A glutamate stood out from one helix of this target, its charge set beside a largely greasy surface of methionine, valine and leucine. The target was a chromosomal replication initiator DnaA C-terminal domain-containing protein from Tianweitania sediminis, and its partner was a 70-residue minibinder. All structures and outcomes described here were computed, with no affinity measurement behind them.

Target sequence: MSQPAPPPAPVEVDAPPATRLPDRPKVTPIRTPAMATRQMIAEVAELYGCTFSEVVSDKRQRNIVDARHAAIRAVRTANPHMSLPEIGRIFNRDHSTIFHSLKQPVRAPRRRS

Starting binder: SEEEQERLKRRYWRRFQRYRRRMRREARTPAARVAAVLGVAYFIQAMRSGDPRSLADTPQGRALLEALEQ

Predicted complex (target, then binder):
């Protein structure tokens, strides 16, 4: 039995400013370790121009693959005691894939150049 | 209190989103952009702890905290 994951609450840079500008961006409260990890992956993915769902998918587009490696590294960094199989379950991948991913350098997100 | 903690968390989330937008525009070197990516891990871990000031527990988190507080 799996529960639907709550969507991340990203803040868009180019959102229209004039008609509905609250001082507070929409932010999902982080109340559990699982919510923190999911939010971390979503925030990393956004820097690469993709989504949580794309990162944990089988998609092989370059920006998604780069985000996946970066997100795996971020989760490992923030949770040094979390096992590679546990990380694998989050990313729908074998622990051996996680191990291999952690040997790769984190590639910088693309910019206009 | 819990209400004060929630207000603090919302304040730091707003600052973090502004920081991320700034880094996407201004971080021109690959190293700076990787640092911004990994700062996500430190920030989220601190938000999980309930106090964003726990960023100060590591040198990388402390640098991020300084950037968030201007």
């Amino acid at each position: 039995m799996s529960q639907p994951a709550p969507p991340p609450a990203p803040v868009e840079v180019d959102a229209p400013p004039a008609t509905r500008l609250p001082d507070r961006p929409k932010v999902t409260p982080i109340r559990t370790p699982a919510m923190a990890t999911r939010q971390m992956i979503a925030e990393v993915a956004e820097l690469y121009g993709c989504t949580f769902s794309e990162v944990v998918s089988d998609k092989r587009q370059r920006n998604i693959v780069d985000a996946r490696h970066a997100a795996i590294r971020a989760v490992r960094t923030a949770n040094p005691h979390m096992s590679l199989p546990e990380i694998g379950r989050i990313f729908n991948r074998d622990h051996s894939t996680i191990f291999h991913s952690l040997k790769q350098p984190v590639r910088a997100p693309r910019r206009r150049s | 209190s819990e209400e004060e903690q929630e207000r603090l968390k919302r304040r730091y989330w707003r600052r973090f989103q502004r920081y991320r937008r700034r880094m996407r525009r201004e971080a021109r070197t690959p190293a700076a952009r990787v640092a911004a990516v990994l700062g996500v891990a430190y920030f989220i871990q601190a938000m999980r702890s309930g106090d964003p000031r726990s960023l100060a527990d590591t040198p990388q988190g402390r640098a991020l905290l300084e950037a968030l507080e201007q």

In the starting model, the binder's first helix reached that glutamate, target E43, through R20. Its second helix laid V37, V40, A41 and I44 across a patch centered on target M40 and V44, while binder R33 and V34 met the target's C-terminal loop. Each candidate was made from the template, meaning the best design so far, and compared with it.

## Candidate 1: W13R/T29S

On the binder's first helix, W13 rested against target V27, whereas the loop residue T29 had no regular partner. The candidate scored below the template and yielded no reliable model of the complex. Exchanging a broad aromatic ring for a charged chain may have cost nonpolar contact, although the two changes were not tested apart.

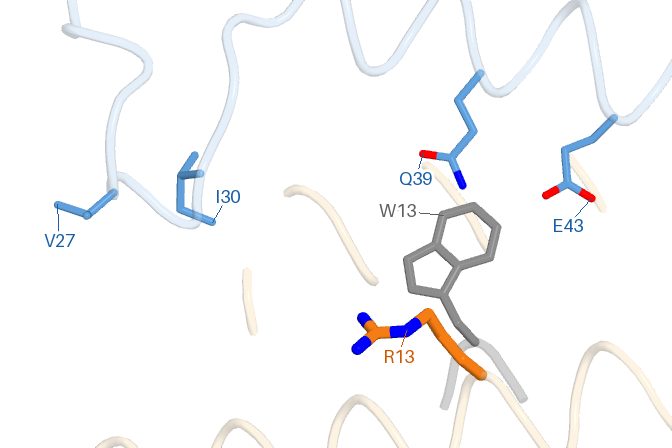
Binder change W13R near target V27, I30, Q39 and E43, with the old side chain gray, the new one orange and target residues blue. Throughout, dashed lines are the polar contacts of just the one model drawn; a bond that most other predictions lack is treated as absent in the text.

## Candidate 2: E6D/E26K

Both changes fell in the first helix, where E6 grazed target P29 and R31 and E26 made no lasting contact. The score was essentially unchanged, and the template stayed. The binder shifted, but neither new residue engaged the target, suggesting that these positions contributed little.

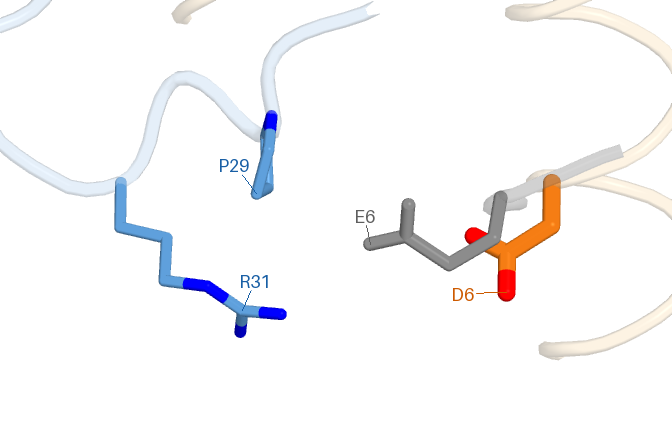
Binder change E6D beside target P29 and R31.

## Candidate 3: K9W/P30L/R33Y

Binder K9 brushed target I30, and P30 brushed target A108. R33, early in the second helix, hydrogen-bonded to the backbone of target P109 and lay against both that proline and the like-charged R111.

This candidate scored level with the template and was not kept. Y33 packed against target A108 and P109, L30 skimmed target V106 and R107, and W9 found no partner. As the binder shifted, contacts elsewhere were both made and broken. Relief from charge repulsion may have offset the lost hydrogen bond.

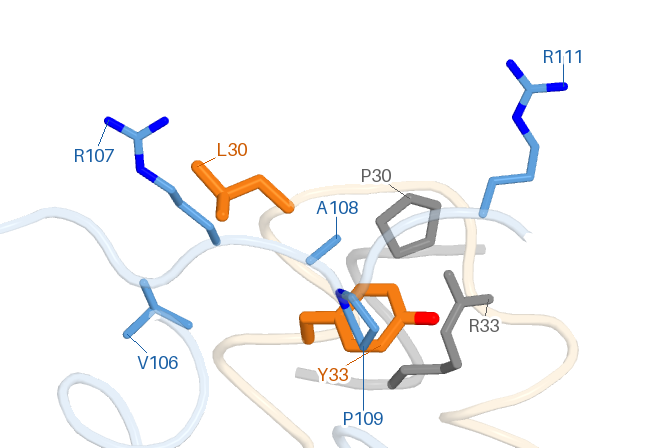
Binder changes R33Y and P30L with target V106, R107, A108, P109 and R111.

## Candidate 4: R24N/V34I

R24 in the first helix lightly touched target E46, L47 and R111, while V34 in the second sat against target V106 and A108. The pair was inferior by the score, and its placement was uncertain. Asparagine gave up a positive charge near target E46, and isoleucine added branched bulk against the loop; either could have been responsible.

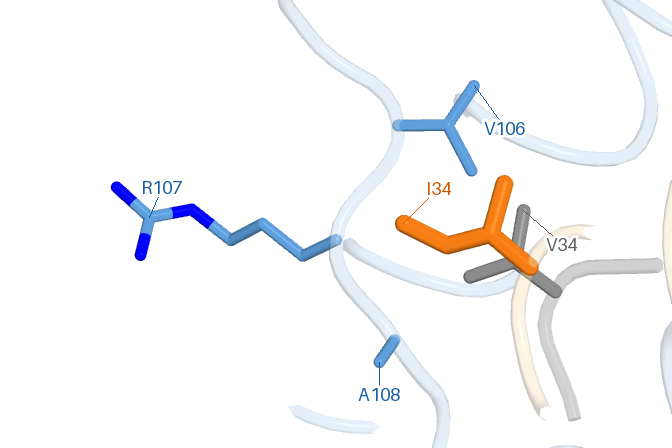
Binder change V34I beside target V106, R107 and A108.

## Candidate 5: V34F/V40P

V34, the neighbor of target V106 and A108, was changed together with V40, which lay on target M40, E43 and V44 at the center of the site. The result fell far below the template, with no dependable pose. Proline lacks the amide hydrogen needed within a helix and probably distorted this one, though the large phenylalanine may also have fitted poorly.

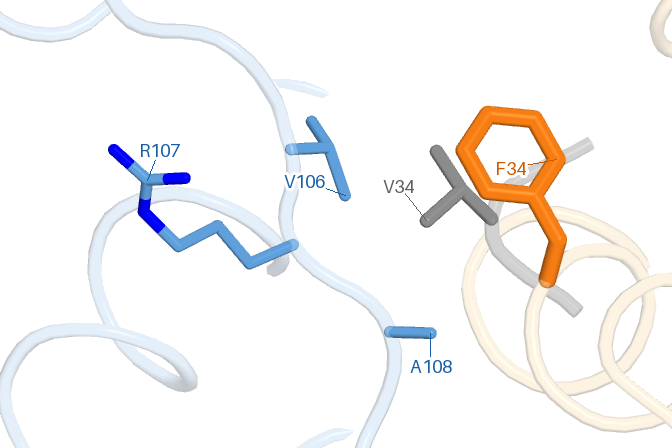
Binder change V34F against target V106, R107 and A108.

## Candidate 6: Y42D/I44L

Along the second helix, Y42 leaned on target T77, and I44 nestled among target I30, A36 and M40. By the score the candidate was inferior, and it could not be placed with confidence. Aspartate put a helix-unfriendly charge where a ring had been, while leucine, branched differently from isoleucine, may have matched the surface less closely.

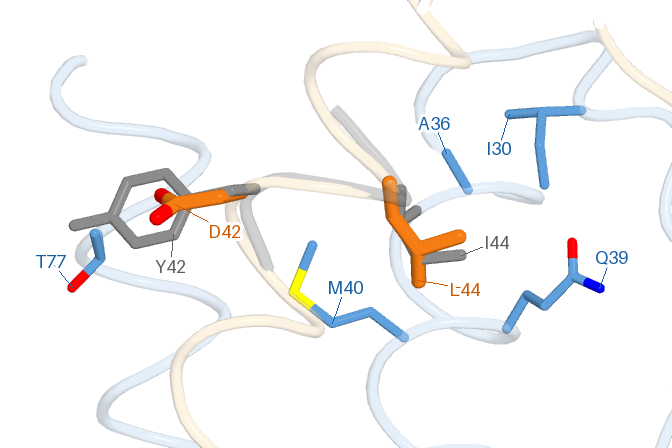
Binder changes I44L and Y42D with target I30, A36, Q39, M40 and T77.

## Candidate 7: R20E/R33H

Binder R20 formed salt bridges with target E43 and E46 and lay over target L47; R33 held the backbone of target P109. This combination scored far below the template and gave no trustworthy complex. A glutamate facing two target glutamates would be expected to turn attraction into repulsion, although the histidine's share remained unknown.

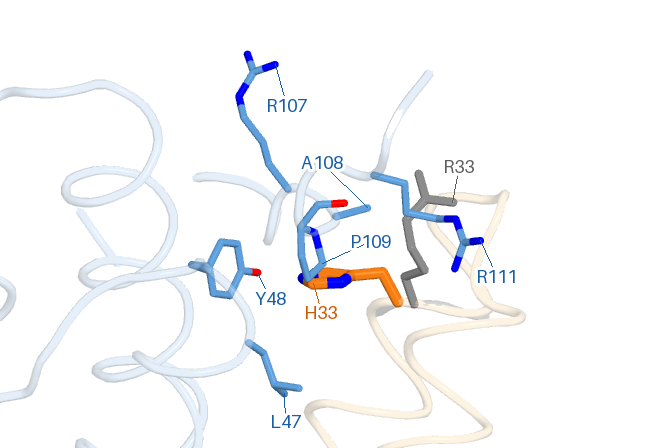
Binder change R33H, with the variant overlaid on the template's pose, near target L47, Y48, P109 and R111.

## Candidate 8: W13F/R24D/P30I

W13 covered target V27, R24 just reached target E46, L47 and R111, and P30 glanced off target A108. The candidate proved much inferior by the score, and no convincing pose emerged. Aspartate near target E46 plausibly introduced repulsion, and phenylalanine offered less surface than tryptophan, but the three effects could not be separated.

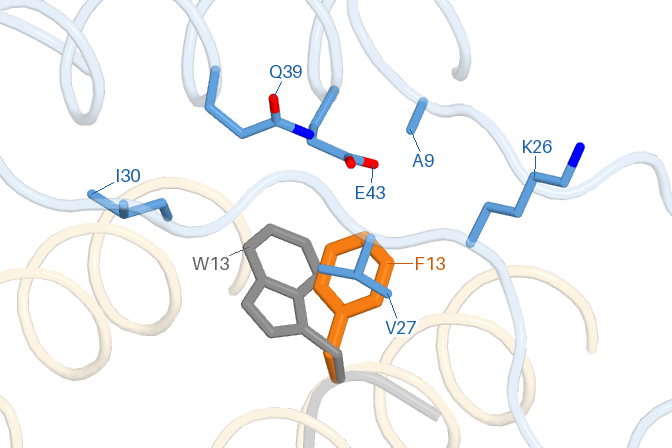
Binder change W13F, with the variant overlaid on the template's pose, near target V27, I30, Q39 and E43.

## Candidate 9: R20F/R21I

Of these adjacent binder arginines, R20 paired with target E43 and E46, while R21 had no consistent contact. Making both hydrophobic put the score far below the template's and left the binding mode unresolved. Phenylalanine might have covered target L47, but it could not form salt bridges, whose loss was the likeliest cause.

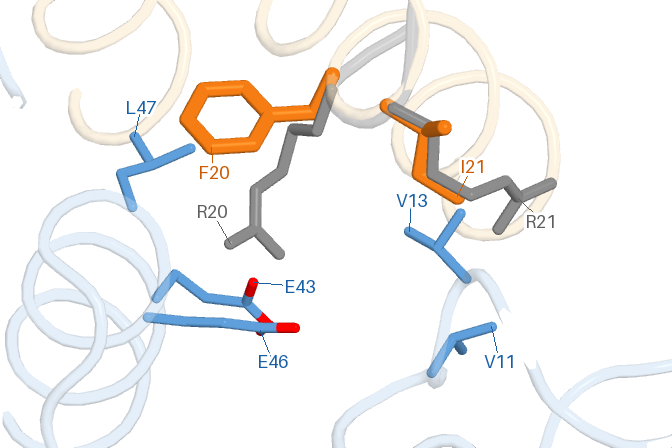
Binder changes R20F and R21I, with the variant overlaid on the template's pose, near target E43, E46 and L47.

## Candidate 10: R14L/Q45W

R14 in the first helix did not engage the target, and Q45 in the second rested on target A78. The candidate was inferior by a wide margin in the score, without a credible pose. Tryptophan may have been too bulky at the end of that target helix, though an effect of L14 on the binder itself was also possible.

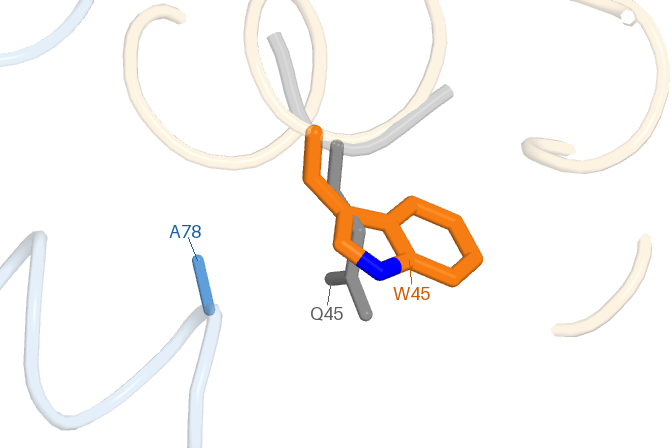
Binder change Q45W, with the variant overlaid on the template's pose, beside target A78.

## Candidate 11: Q17G/M47F

Both original residues made only slight contact, Q17 with target E43 and M47 with target I30. The candidate scored far below the template, and its position on the target was unsettled. Such light contacts hardly explained the drop. Glycine may have loosened the first helix, or the rigid phenylalanine may have disturbed nearby packing.

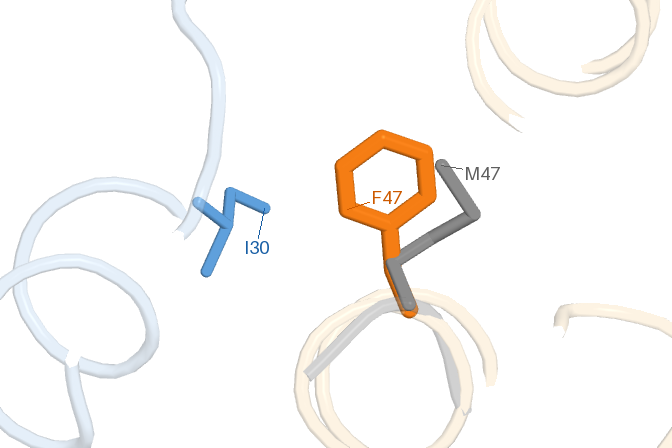
Binder change M47F, with the variant overlaid on the template's pose, beside target I30.

## Candidate 12: W13V/Y42T/Q45W

These changes replaced the binder residues lying on target V27, T77 and A78, respectively. The score ended far below the template's, and no pose was well supported. Two aromatic side chains had given way to small β-branched ones, which cover less surface and favor helices less. W45 may again have crowded its neighbors.

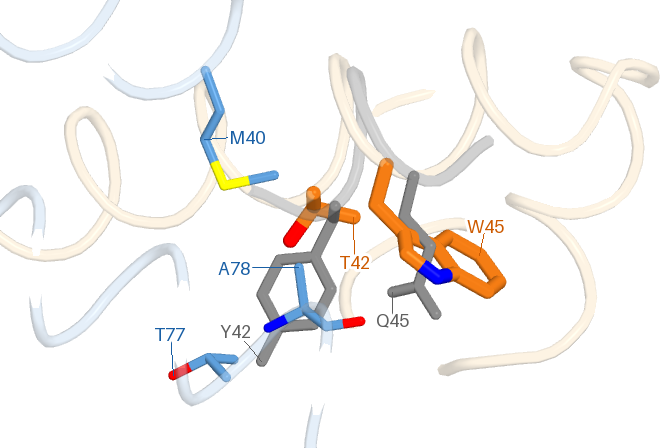
Binder changes Q45W and Y42T, with the variant overlaid on the template's pose, near target M40, T77 and A78.

## Candidate 13: R20K/R33M

R20 supplied the salt bridges to target E43 and E46, and R33 bonded to the backbone of target P109 while sitting close to target R111. The candidate was far superior by the score and became the template.

K20 preserved both salt bridges. M33 spread across target L47 and Y48 and the loop from V106 to P109. The binder shifted, bringing F16 onto target E43, V37 onto target A70 and L38 onto target T77, while V37 left target L47 and Y48 and V34 left target A108. A flexible, uncharged methionine probably suited this nonpolar niche and removed the repulsion from target R111, although it was not tested alone.

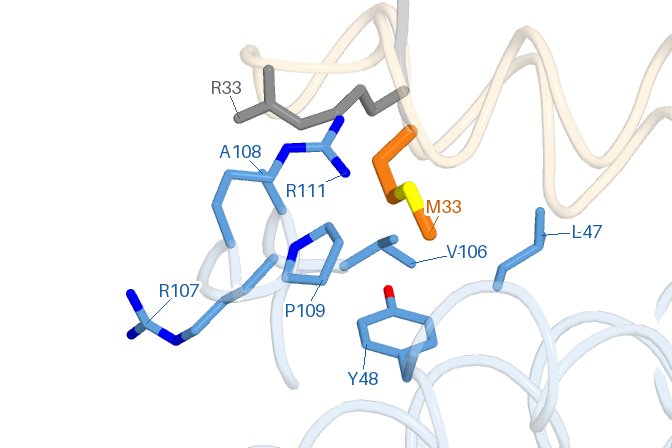
Binder change R33M among target L47, Y48, V106, R107, A108, P109 and R111.

## Candidate 14: K9V/A35R

In the new template, neither K9 in the first helix nor A35 in the second touched the target steadily. The candidate scored above the template and replaced it. V9 only grazed target V27, and R35 had no partner, so their own contacts did not explain the gain. It may have been indirect: binder Q17 now hydrogen-bonded to target E43, and K20 to that residue's backbone, although Y42 lost contact with target T77.

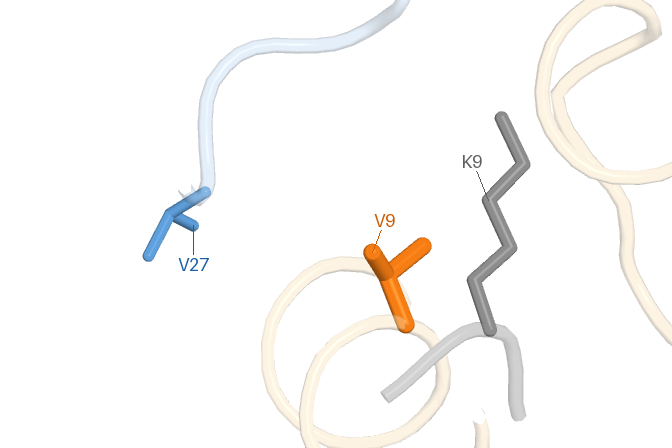
Binder change K9V near target V27.

## Candidate 15: Q17Y/A27W

Q17 carried its hydrogen bond to target E43, and A27, in the loop between the binder's helices, skimmed target A108 and P109. This pair scored below the template. Y17 kept the bond and added packing on target E43, but binder W13 lost its contact there, and W27 touched nothing consistently. The tyrosine may have displaced its neighbor, or the loop may have accommodated tryptophan poorly.

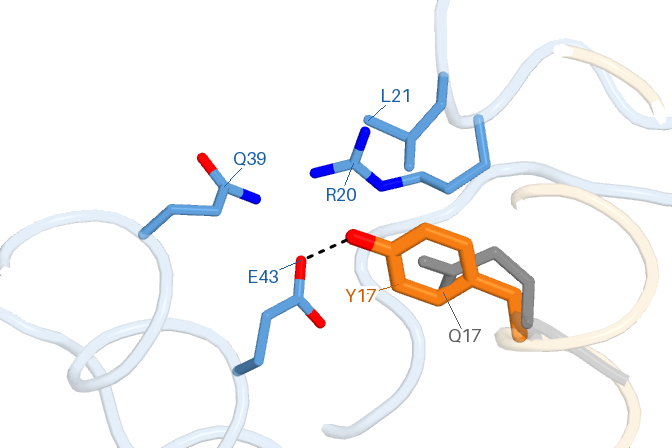
Binder change Q17Y, with the old binder overlaid on the new pose, near target R20, L21, Q39 and E43.

## Candidate 16: A27L/M47K/R48E

A27 lay lightly on target A108 and P109, M47 brushed target I30, and R48 stretched along target I30, T32 and P33. The candidate was greatly inferior by the score. K47 gained a hydrogen bond to target Q39, but E48 packed only on target A36, and L27 made no stable contact. Binder I44 also left target I30, and F16 left target E43. Lost packing around target I30 probably outweighed the new bond.

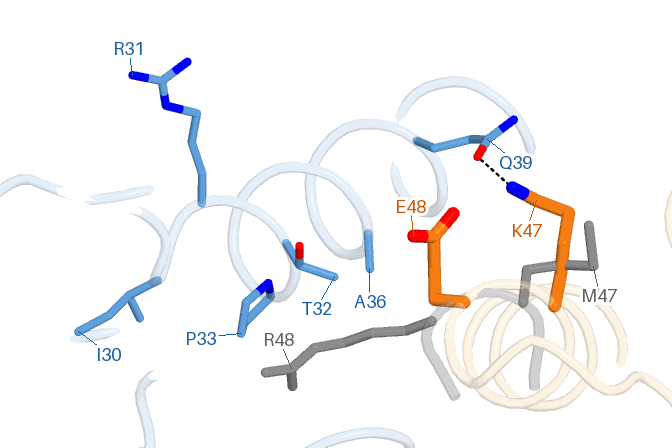
Binder changes R48E and M47K with target I30, R31, T32, P33, A36 and Q39.

## Candidate 17: Q5L/V34E/S49R

V34 now packed only on target V106, while Q5 and S49 had no regular target partners. Superior by the score, this candidate took over as the template. E34 retained the contact with target V106 and added a salt bridge to target R73, though binder K20 lost its backbone bond to target E43 and its packing on target E46. L5 and R49 stayed clear of the target. The new charge pair was therefore the likeliest source of the gain, but it was not isolated.

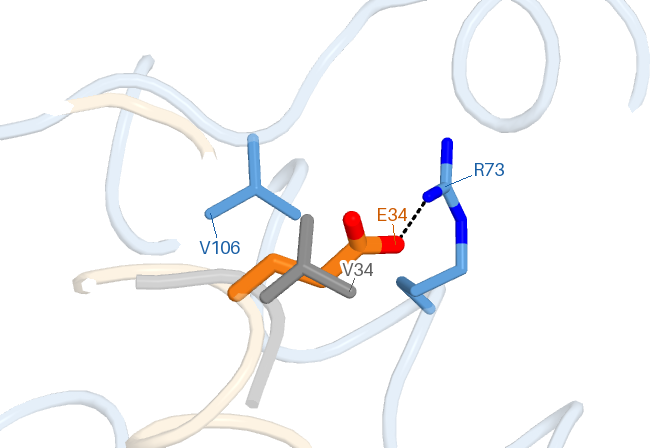
Binder change V34E with target R73 and V106.

## Candidate 18: K20R/Q45N

K20 bridged target E43 and E46, and Q45 rested on target A78 with a hydrogen bond to its backbone. The candidate scored about the same as the template, which was retained. R20 kept the salt bridges, and N45 kept the backbone bond. Either basic residue apparently served at position 20, which pointed to M33 as the main contributor in candidate 13.

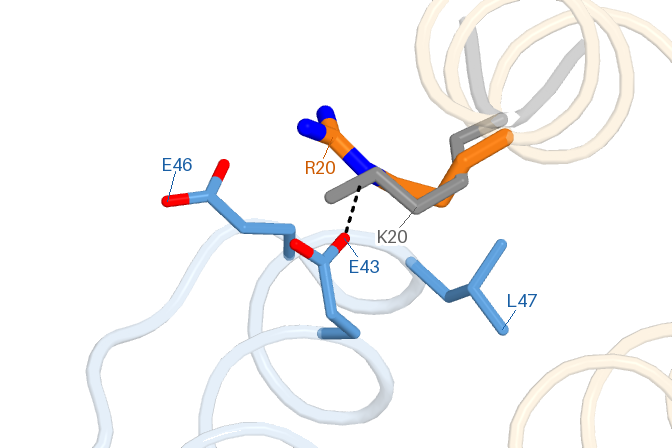
Binder change K20R facing target E43, E46 and L47.

## What the target favored

Candidate 17 was the best design overall, carrying Q5L/K9V/R20K/R33M/V34E/A35R/S49R. It scored far above the starting binder, and its interface was predicted with confidence.

Final binder: SEEELERLVRRYWRRFQRYKRRMRREARTPAAMERAVLGVAYFIQAMRRGDPRSLADTPQGRALLEALEQ

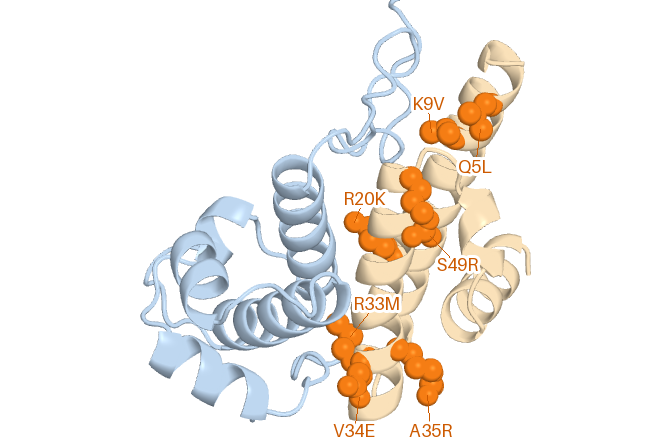
The whole final complex, with the target pale blue, the binder pale orange and side chains differing from the start shown as orange spheres.

The predictions favored a nonpolar center bordered by matched charges. Binder V37, V40, A41 and I44 covered target M40, V44, A70 and A74, with L38 on target T77. Methionine at binder position 33 suited the niche between target L47, Y48 and the C-terminal loop. Position 20 called for lysine or arginine opposite target E43 and E46, and glutamate at 34 complemented target R73. Around the rim, the preferred designs kept W13, F16 and Q17 near target E43, R24 on target L47, a side-chain amide at 45 for the backbone of target A78, and R48 along target I30, T32 and P33.

Although these changes were only tested in combinations, the predictions argued against an acidic or hydrophobic residue at binder position 20, removal of W13 or R24, and an acid at 48. They also disfavored bulky residues at 27 or 45, and proline or glycine in the middle of the contacting helices.